Engineer: A tryptophan on one of the target's loops lies amid the site our nanobody faces. The target is a bacterial DUF488 domain-containing protein.

Target sequence: MIRIKRVYEAPAPDDGPRFLVDRLWPRGLKKEELQLAGWLKEVAPSDALRHWFGHDSAKWEEFCQRYYAELETNSVAWQPLLDMARRQSITLLCSAHDKEHNNAVALRLFLESRIDDGH

Starting nanobody: EVQLVESGGGLVQPGGSLRLSCAASGRIFDILAMGWYRQAPGKGRELVAGIMGEIGLIGYADSVKGRFTISRDNAKNTLYLQMNSLRPEDTAVYYCAFIIIRDPDDPGDTYDYWGQGTLVTVSS

Predicted starting complex, target first:
Amino acid sequence: MIRIKRVYEAPAPDDGPRFLVDRLWPRGLKKEELQLAGWLKEVAPSDALRHWFGHDSAKWEEFCQRYYAELETNSVAWQPLLDMARRQSITLLCSAHDKEHNNAVALRLFLESRIDDGH
Amino acid sequence: EVQLVESGGGLVQPGGSLRLSCAASGRIFDILAMGWYRQAPGKGRELVAGIMGEIGLIGYADSVKGRFTISRDNAKNTLYLQMNSLRPEDTAVYYCAFIIIRDPDDPGDTYDYWGQGTLVTVSS
């Protein structure tokens, strides 16, 4: 199971390992407040893609296509995350306000498609 | 100031092995990620293997999976790459890189450090 939480939501015991998947560190939070297994900057969308998207939900489908293209050229960064998600629940953390159209949702969809393919 | 010193490159026959080392020196608060990159002549720089996150997630490029092993010694701030079953297409300059958090009170203040590279040549 891959959970998604905003960085401001409280940690829970069933979160499993917790990974920040934003390129930027969330303002006002110290490292110990997030209880991270890791900050995976390398899986986050590029700065160019993030700026282009601008949290505009009308761009959601194209954002996912462009983000998945970035991920496919960087499998070193996400393959171990996929391997862990096959074995246990994990939580992806993000700071985005839109709970439906953000990079953590896109990353979860990417990873889940590969779990479902039986890799 | 952080400095990365690479060693272990050289000339080897196909099927041979090499072990690369990358030692980090200087003031280091926390290492966010470590990796080996390579650049073959006329090609772009590609990530070959990396260790990411506090729990140490390890990933490999498909072209080296099963042949290369990345490891680290956190006490020495040293990264290793064991390269077995080397092939001519592995010929490249290999670079180590560390992403470092420089200030414990500002985790967003990260900096990328690179070594100068070490040449690996695999030829018959």
């Amino acid at each position: 199971m891959i959970r998604i939480k905003r960085v401001y939501e409280a940690p829970a015991p069933d979160d499993g390992p917790r990974f920040l998947v934003d390129r930027l560190w969330p303002r006002g939070l110290k490292k110990e407040e997030l209880q991270l297994a890791g900050w995976l900057k390398e899986v986050a969308p590029s700065d160019a893609l993030r700026h282009w998207f601008g949290h505009d939900s009308a761009k959601w489908e194209e954002f996912c296509q462009r983000y998945y293209a970035e991920l496919e050229t960087n499998s070193v960064a996400w393959q171990p995350l996929l391997d862990m998600a096959r074995r246990q629940s994990i939580t992806l953390l993000c700071s985005a306000h839109d709970k439906e159209h953000n990079n953590a949702v896109a990353l979860r969809l990417f990873l889940e498609s590969r779990i479902d393919d039986g890799h | 100031e952080v400095q990365l010193v690479e060693s272990g490159g050289g000339l080897v026959q196909p099927g041979g092995s090499l072990r690369l080392s990358c030692a980090a020196s200087g003031r280091i608060f926390d290492i966010l990620a470590m990796g080996w990159y390579r650049q073959a002549p006329g090609k772009g720089r590609e990530l070959v293997a990396g260790i990411m996150g506090e729990i140490g997630l390890i990933g490999y490029a498909d072209s080296v999976k099963g042949r290369f092993t990345i490891s680290r010694d956190n006490a020495k701030n040293t990264l290793y790459l064991q390269m077995n079953s080397l092939r001519p297409e592995d010929t490249a300059v290999y670079y180590c890189a560390f992403i470092i958090i420089r200030d414990p009170d500002d985790p967003g203040d990260t900096y990328d450090y690179w070594g100068q590279g070490t040449l690996v040549t695999v030829s018959s």

How do they meet?

Analyst: The complexes are models, so every structure and binding outcome here is a prediction, not a measurement. Numbering is sequential along each chain, not an antibody scheme. That tryptophan, target W39, lies against binder L32 and T110, both of which also reach target K41. Binder D30 and E54 form salt bridges with target K31, while binder I55 and L57 cover a hydrophobic patch around target F19.

Engineer: The first trial is G59->I, in CDR2. What happens?

Analyst: Predicted affinity decreases sharply. The glycine only grazes target V76 and P80, and with isoleucine the model finds no reliable placement for the binder. There may be no room for a side chain against that helix.

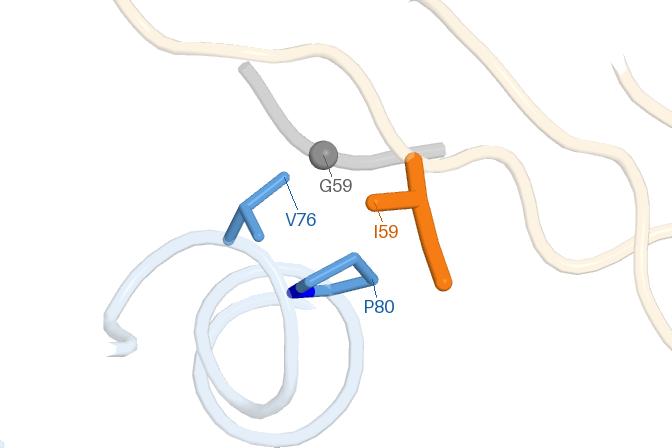
G59->I beside target V76 and P80, with the old side chain gray, the new one orange and target residues blue, as in all close-ups. Here and below, any dashes link polar atoms that lie close in one sampled model; the text goes by what most predictions agree on, which may be fewer bonds.

Engineer: What about L32->R/E54->G/I55->L, across CDR1 and CDR2?

Analyst: A large decrease in predicted affinity, with no dependable pose. Arginine puts a positive charge where leucine met target W39 and K41, and glycine removes a salt bridge to target K31. Leucine reshapes the side chain that lay against target F19 and A37. Any of these could be responsible.

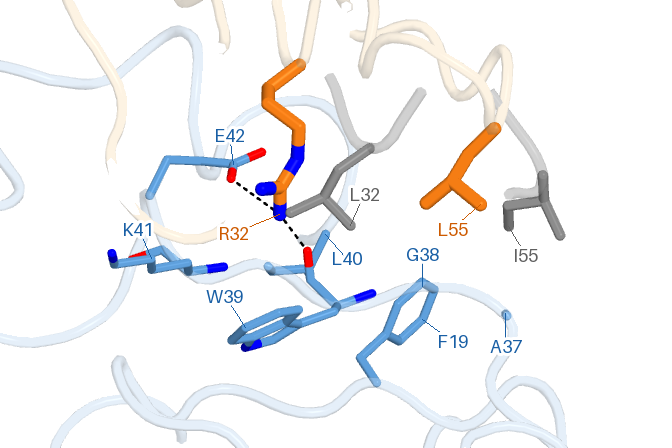
I55->L and L32->R with target F19, A37, W39 and K41.

Engineer: And G50->M, in CDR2?

Analyst: Predicted affinity increases. The glycine hardly reached target V76, whereas methionine extends to lie along target E42, probably filling empty space with its flexible chain. Binder I55 also gains target P17, and binder L57 gains target M84. This becomes the working design.

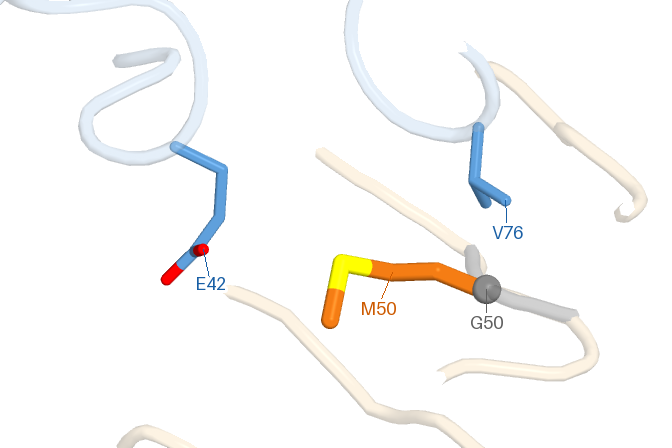
G50->M near target E42 and V76.

Engineer: On that background, how does T110->I fare in CDR3?

Analyst: It brings a steep decrease in predicted affinity. Threonine rested against target W39 and hydrogen bonded to target K41. Isoleucine, lacking the hydroxyl, meets target W25 instead, and the pose shifts. Binder Y37 gains a hydrogen bond to target E42, but binder L32, M50 and M52 all lose contacts. The threonine seems to help hold the binder in register.

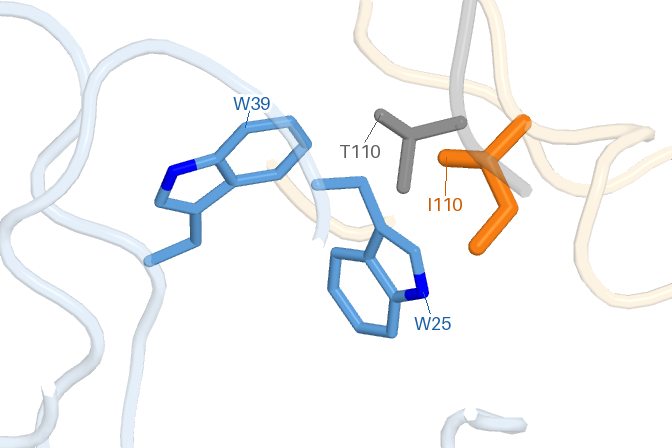
T110->I with target W25 and W39, the old binder laid onto the new pose.

Engineer: Next is L32->R/I55->H/L57->D.

Analyst: Predicted affinity decreases greatly, and no convincing complex emerges. Binder L32 lay against target W39, while I55 and L57 together covered target P17, F19, A37, L40, P80, L81 and M84. Polar or charged groups plausibly suit these greasy surfaces poorly, though the replacements cannot be judged separately.

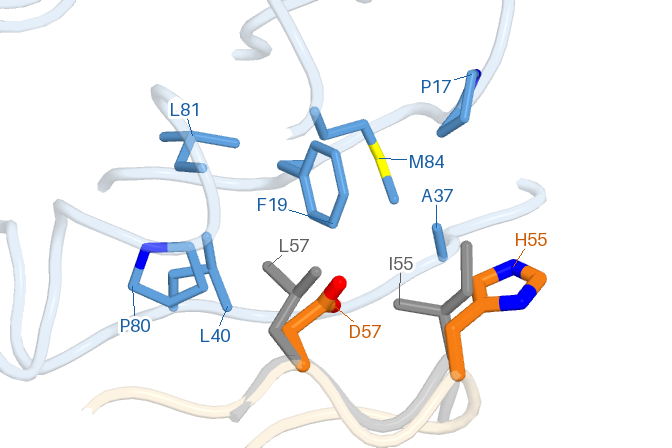
L57->D and I55->H on the earlier design's pose, with target F19, L40, P80 and M84.

Engineer: What does T110->R do?

Analyst: The result is a large decrease in predicted affinity. Arginine keeps neither of threonine's contacts and finds no stable partner, and binder E54 loses its salt bridge to target K31. A long cation is probably unwelcome beside target K41. Both replacements here give up threonine's hydrogen bond, which suggests it matters.

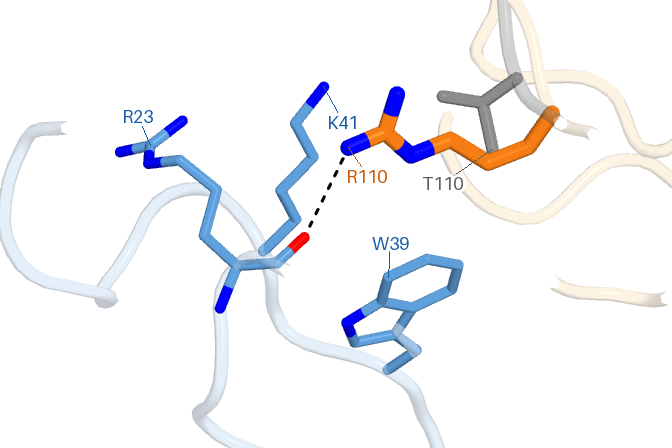
T110->R near target R23, W39 and K41.

Engineer: Would L32->Y suit CDR1?

Analyst: Predicted affinity decreases markedly. Tyrosine keeps leucine's contact with target W39 and adds target K31, but binder I55 loses target P17, and binder L57 loses target L40 and L81. The larger ring may lever CDR2 away from its patch.

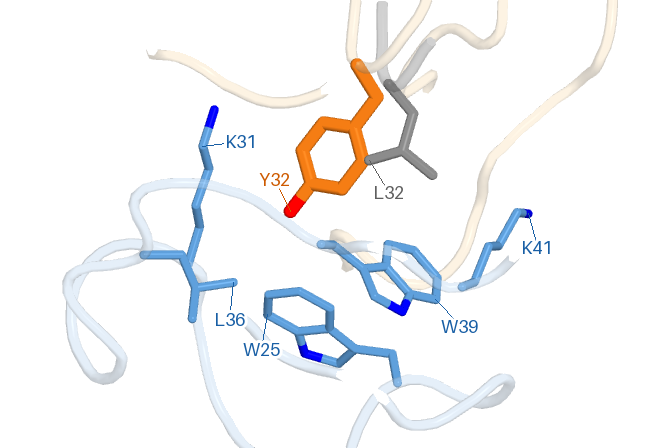
L32->Y among target W25, K31, W39 and K41.

Engineer: And G59->L?

Analyst: Predicted affinity again decreases heavily. As with isoleucine, the model cannot settle on a pose. Two differently branched side chains now give the same result, which supports the idea that glycine's close approach to target V76 and P80 leaves little room.

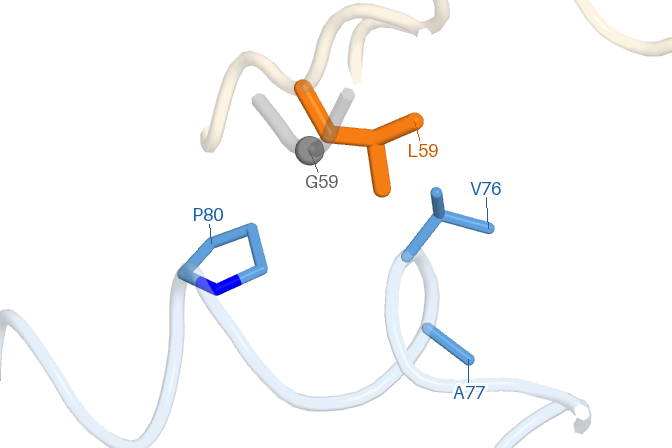
G59->L beside target V76, A77 and P80.

Engineer: How about G53->N/L57->V/I101->Y, in CDR2 and CDR3?

Analyst: That gives a major decrease in predicted affinity. Binder Y101 gains target K31 and W39, but N53 has no lasting contact where glycine skimmed target A37 and G38. Valine retains only target P80 from leucine's broad footprint, and binder E54 loses its backbone hydrogen bond to target A37. A loosened CDR2 is a plausible cause, though no replacement is isolated.

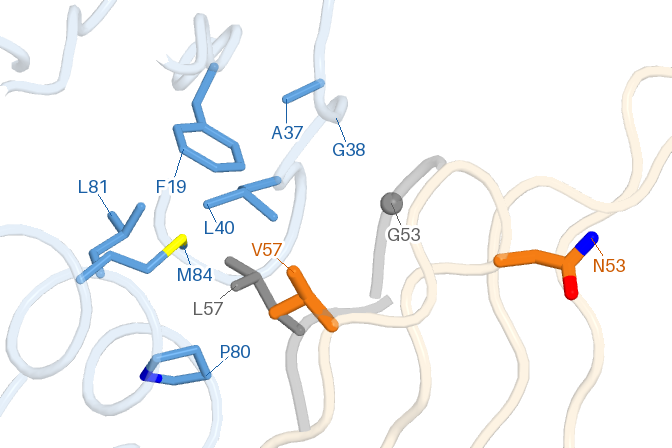
L57->V and G53->N with target F19, A37, G38 and P80.

Engineer: What comes of G108->V, in CDR3?

Analyst: Predicted affinity decreases substantially. Glycine lightly brushed target W25 and W39. Valine makes fuller contact with W25, while binder I55 loses target P17. That hardly explains so large a change, though valine's branching next to the backbone might strain the loop.

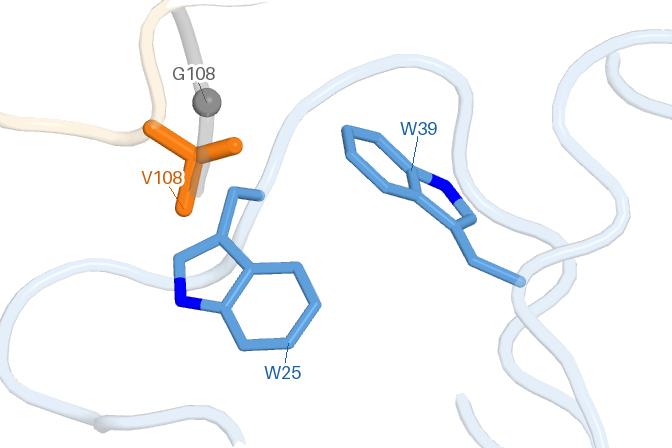
G108->V near target W25 and W39.

Engineer: And I99->Q, near the base of CDR3?

Analyst: Here predicted affinity increases. Isoleucine scarcely met target E42, but glutamine donates a hydrogen bond to it. An amide is likely a better neighbor for a carboxylate than a hydrocarbon is. Q99 joins M50 in the working design.

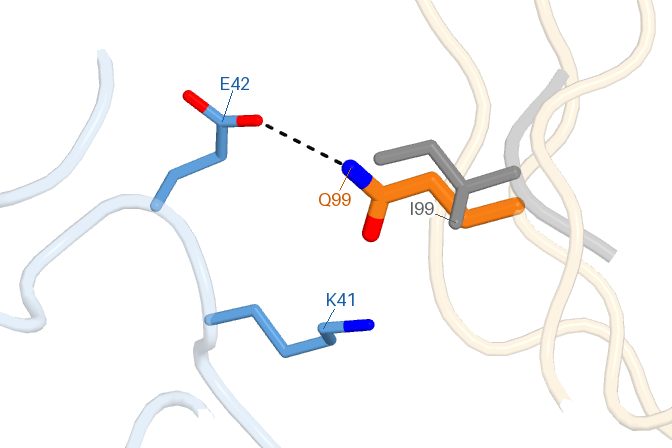
I99->Q beside target K41 and E42.

Engineer: The next trial spans all three CDRs: D30->W/M52->Q/I101->Q.

Analyst: Predicted affinity increases, and all three are carried forward. Binder W30 trades a salt bridge with target K31 for broad contact with target W25, K31, L36 and W39. Binder Q52 still touches target L40, as methionine did, and now hydrogen bonds to the backbone of target A77. Binder Q101 has no steady partner, where isoleucine had little. The buried ring and the new bond could both help, but the credit cannot be divided.

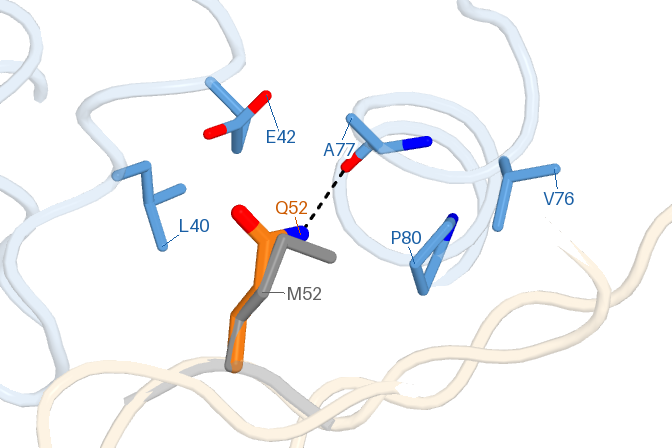
M52->Q with target L40, V76, A77 and P80.

Engineer: Does I58->F, in CDR2, change anything?

Analyst: Predicted affinity stays about level. Both side chains merely skirt target P80, so the ring apparently has little to work with. The working design keeps isoleucine.

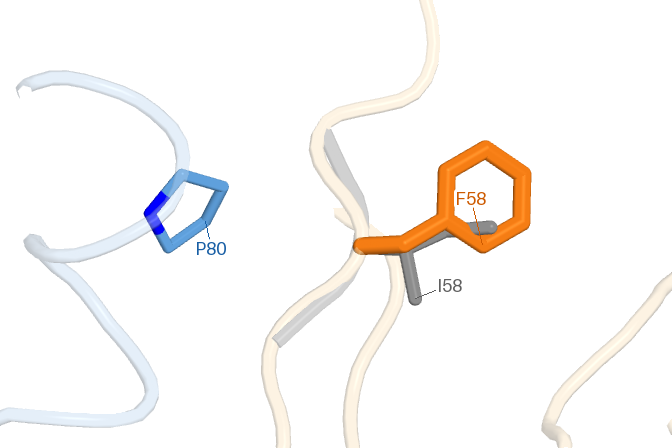
I58->F near target P80.

Engineer: What about L57->V/G59->R/G108->A?

Analyst: A severe decrease in predicted affinity follows, and the pose becomes uncertain. Valine shortens the leucine spanning the patch around target F19, arginine adds bulk beside target V76 and P80, and alanine adds a methyl near target W25. The first two echo earlier losses, but their shares are unknown.

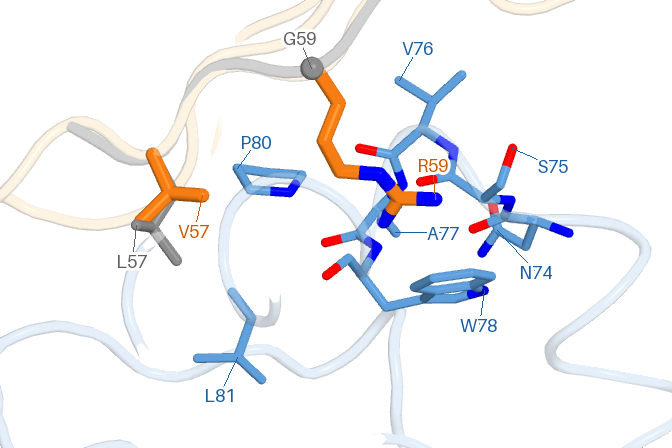
L57->V and G59->R on the earlier design's pose, with target V76, A77, P80 and L81.

Engineer: And I55->D alone?

Analyst: Predicted affinity decreases. Isoleucine nestled among target P17, F19, A37 and M84 and made a backbone hydrogen bond to A37. Aspartate keeps only a faint touch on A37, and binder L57 loses target L81. The carboxylate presumably prefers water to this nonpolar patch.

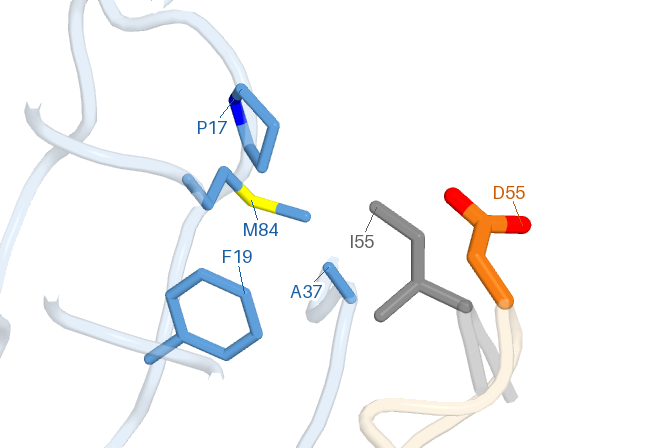
I55->D with target P17, F19, A37 and M84.

Engineer: How does G108->N compare with the working design?

Analyst: Predicted affinity is essentially unchanged, so glycine stays. Asparagine goes beyond glycine's light touch, contacting target L24 and W25 and hydrogen bonding to the W25 backbone. However, binder D112 comes close to target E42, and repulsion may offset the gain. Size alone evidently does not explain the valine result.

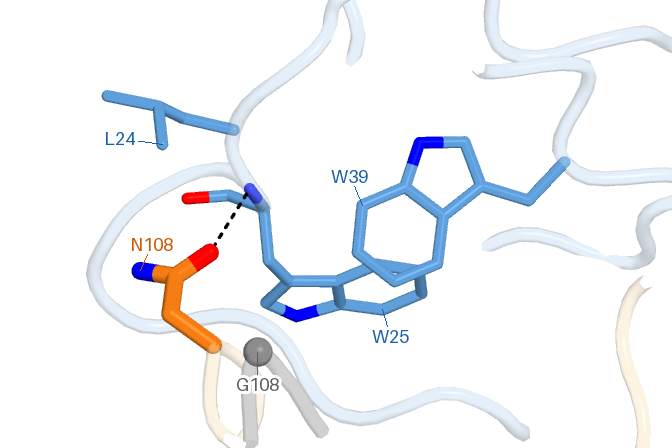
G108->N near target L24, W25 and W39.

Engineer: Next door, what does P107->T do?

Analyst: It leaves predicted affinity much the same and is not kept. Threonine largely gives up proline's contact with target W25, while binder F29 gains target K31. Either these balance or the proline contributes little.

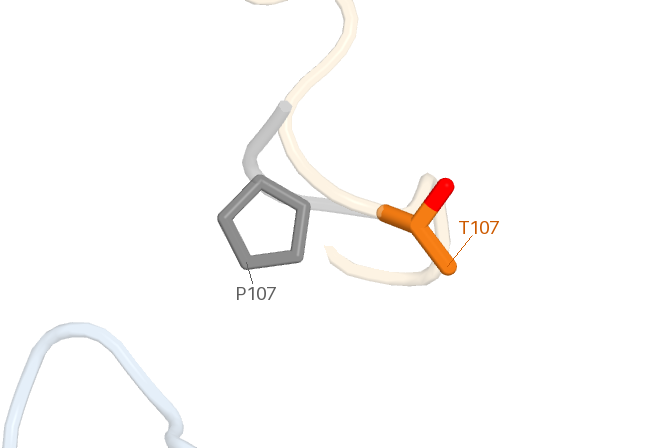
P107->T, with the old binder laid onto the new pose and no target residue close enough to draw.

Engineer: And L57->F/I58->T/P107->F?

Analyst: Predicted affinity decreases by a wide margin. Binder F57 touches the same target residues as leucine, T58 still just grazes target P80, and F107 keeps target W25 while adding target K30. These contacts do not account for the loss.

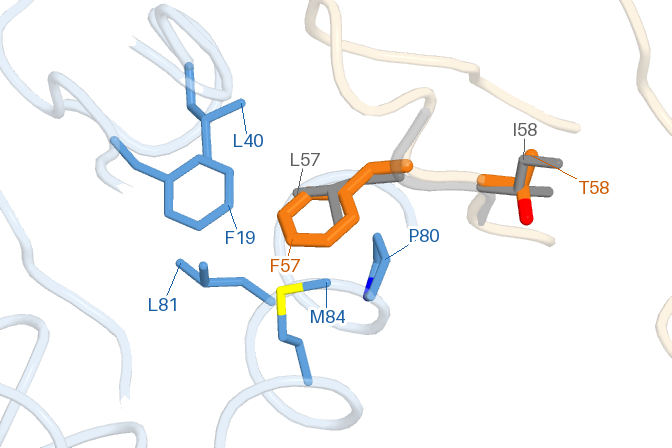
L57->F and I58->T with target F19, L40, P80, L81 and M84.

Engineer: Which design comes out best overall?

Analyst: The one carrying D30->W/G50->M/M52->Q/I99->Q/I101->Q. Its predicted affinity is far above that of the start, and its interface is modeled with confidence.

Final nanobody: EVQLVESGGGLVQPGGSLRLSCAASGRIFWILAMGWYRQAPGKGRELVAMIQGEIGLIGYADSVKGRFTISRDNAKNTLYLQMNSLRPEDTAVYYCAFQIQRDPDDPGDTYDYWGQGTLVTVSS

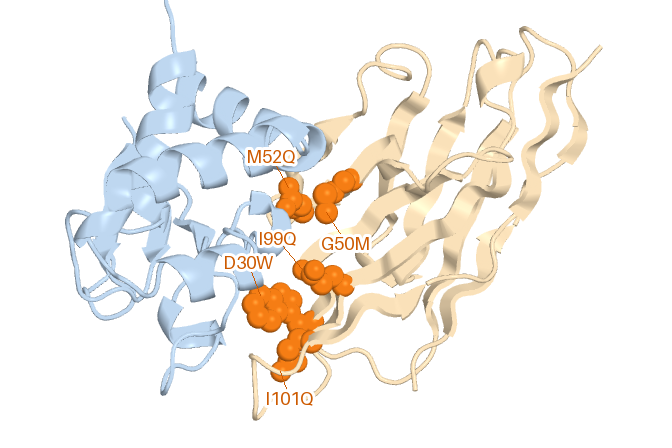
The final complex, with the target pale blue, the binder pale orange and side chains that differ from the start as orange spheres.

Engineer: So what does this target want from a binder?

Analyst: The predictions favor aliphatic side chains, binder I55 and L57, on the patch around target F19, with the backbone of binder E54 and I55 bonded to target A37. Around target W39 they favor binder L32 and T110, whose small polar side chain bonds to target K41. Binder W30 covers the neighboring hydrophobic surface, though it arrives only alongside other replacements, and binder E54 pairs with target K31.

Near target E42, they favor methionine at binder position 50 and glutamine at 99, although that glutamine's hydrogen bond is not evident in the final model. Binder Q52 supplies an amide for the backbone of target A77.

They disfavor bulk at binder position 59, charge on the hydrophobic patch, tyrosine at 32, valine at 108, and isoleucine or arginine at 110. Positions 58 and 107 each tolerate a replacement without benefit. An added contact is no guarantee of higher predicted affinity, especially when CDR2 loses part of its hold on the patch.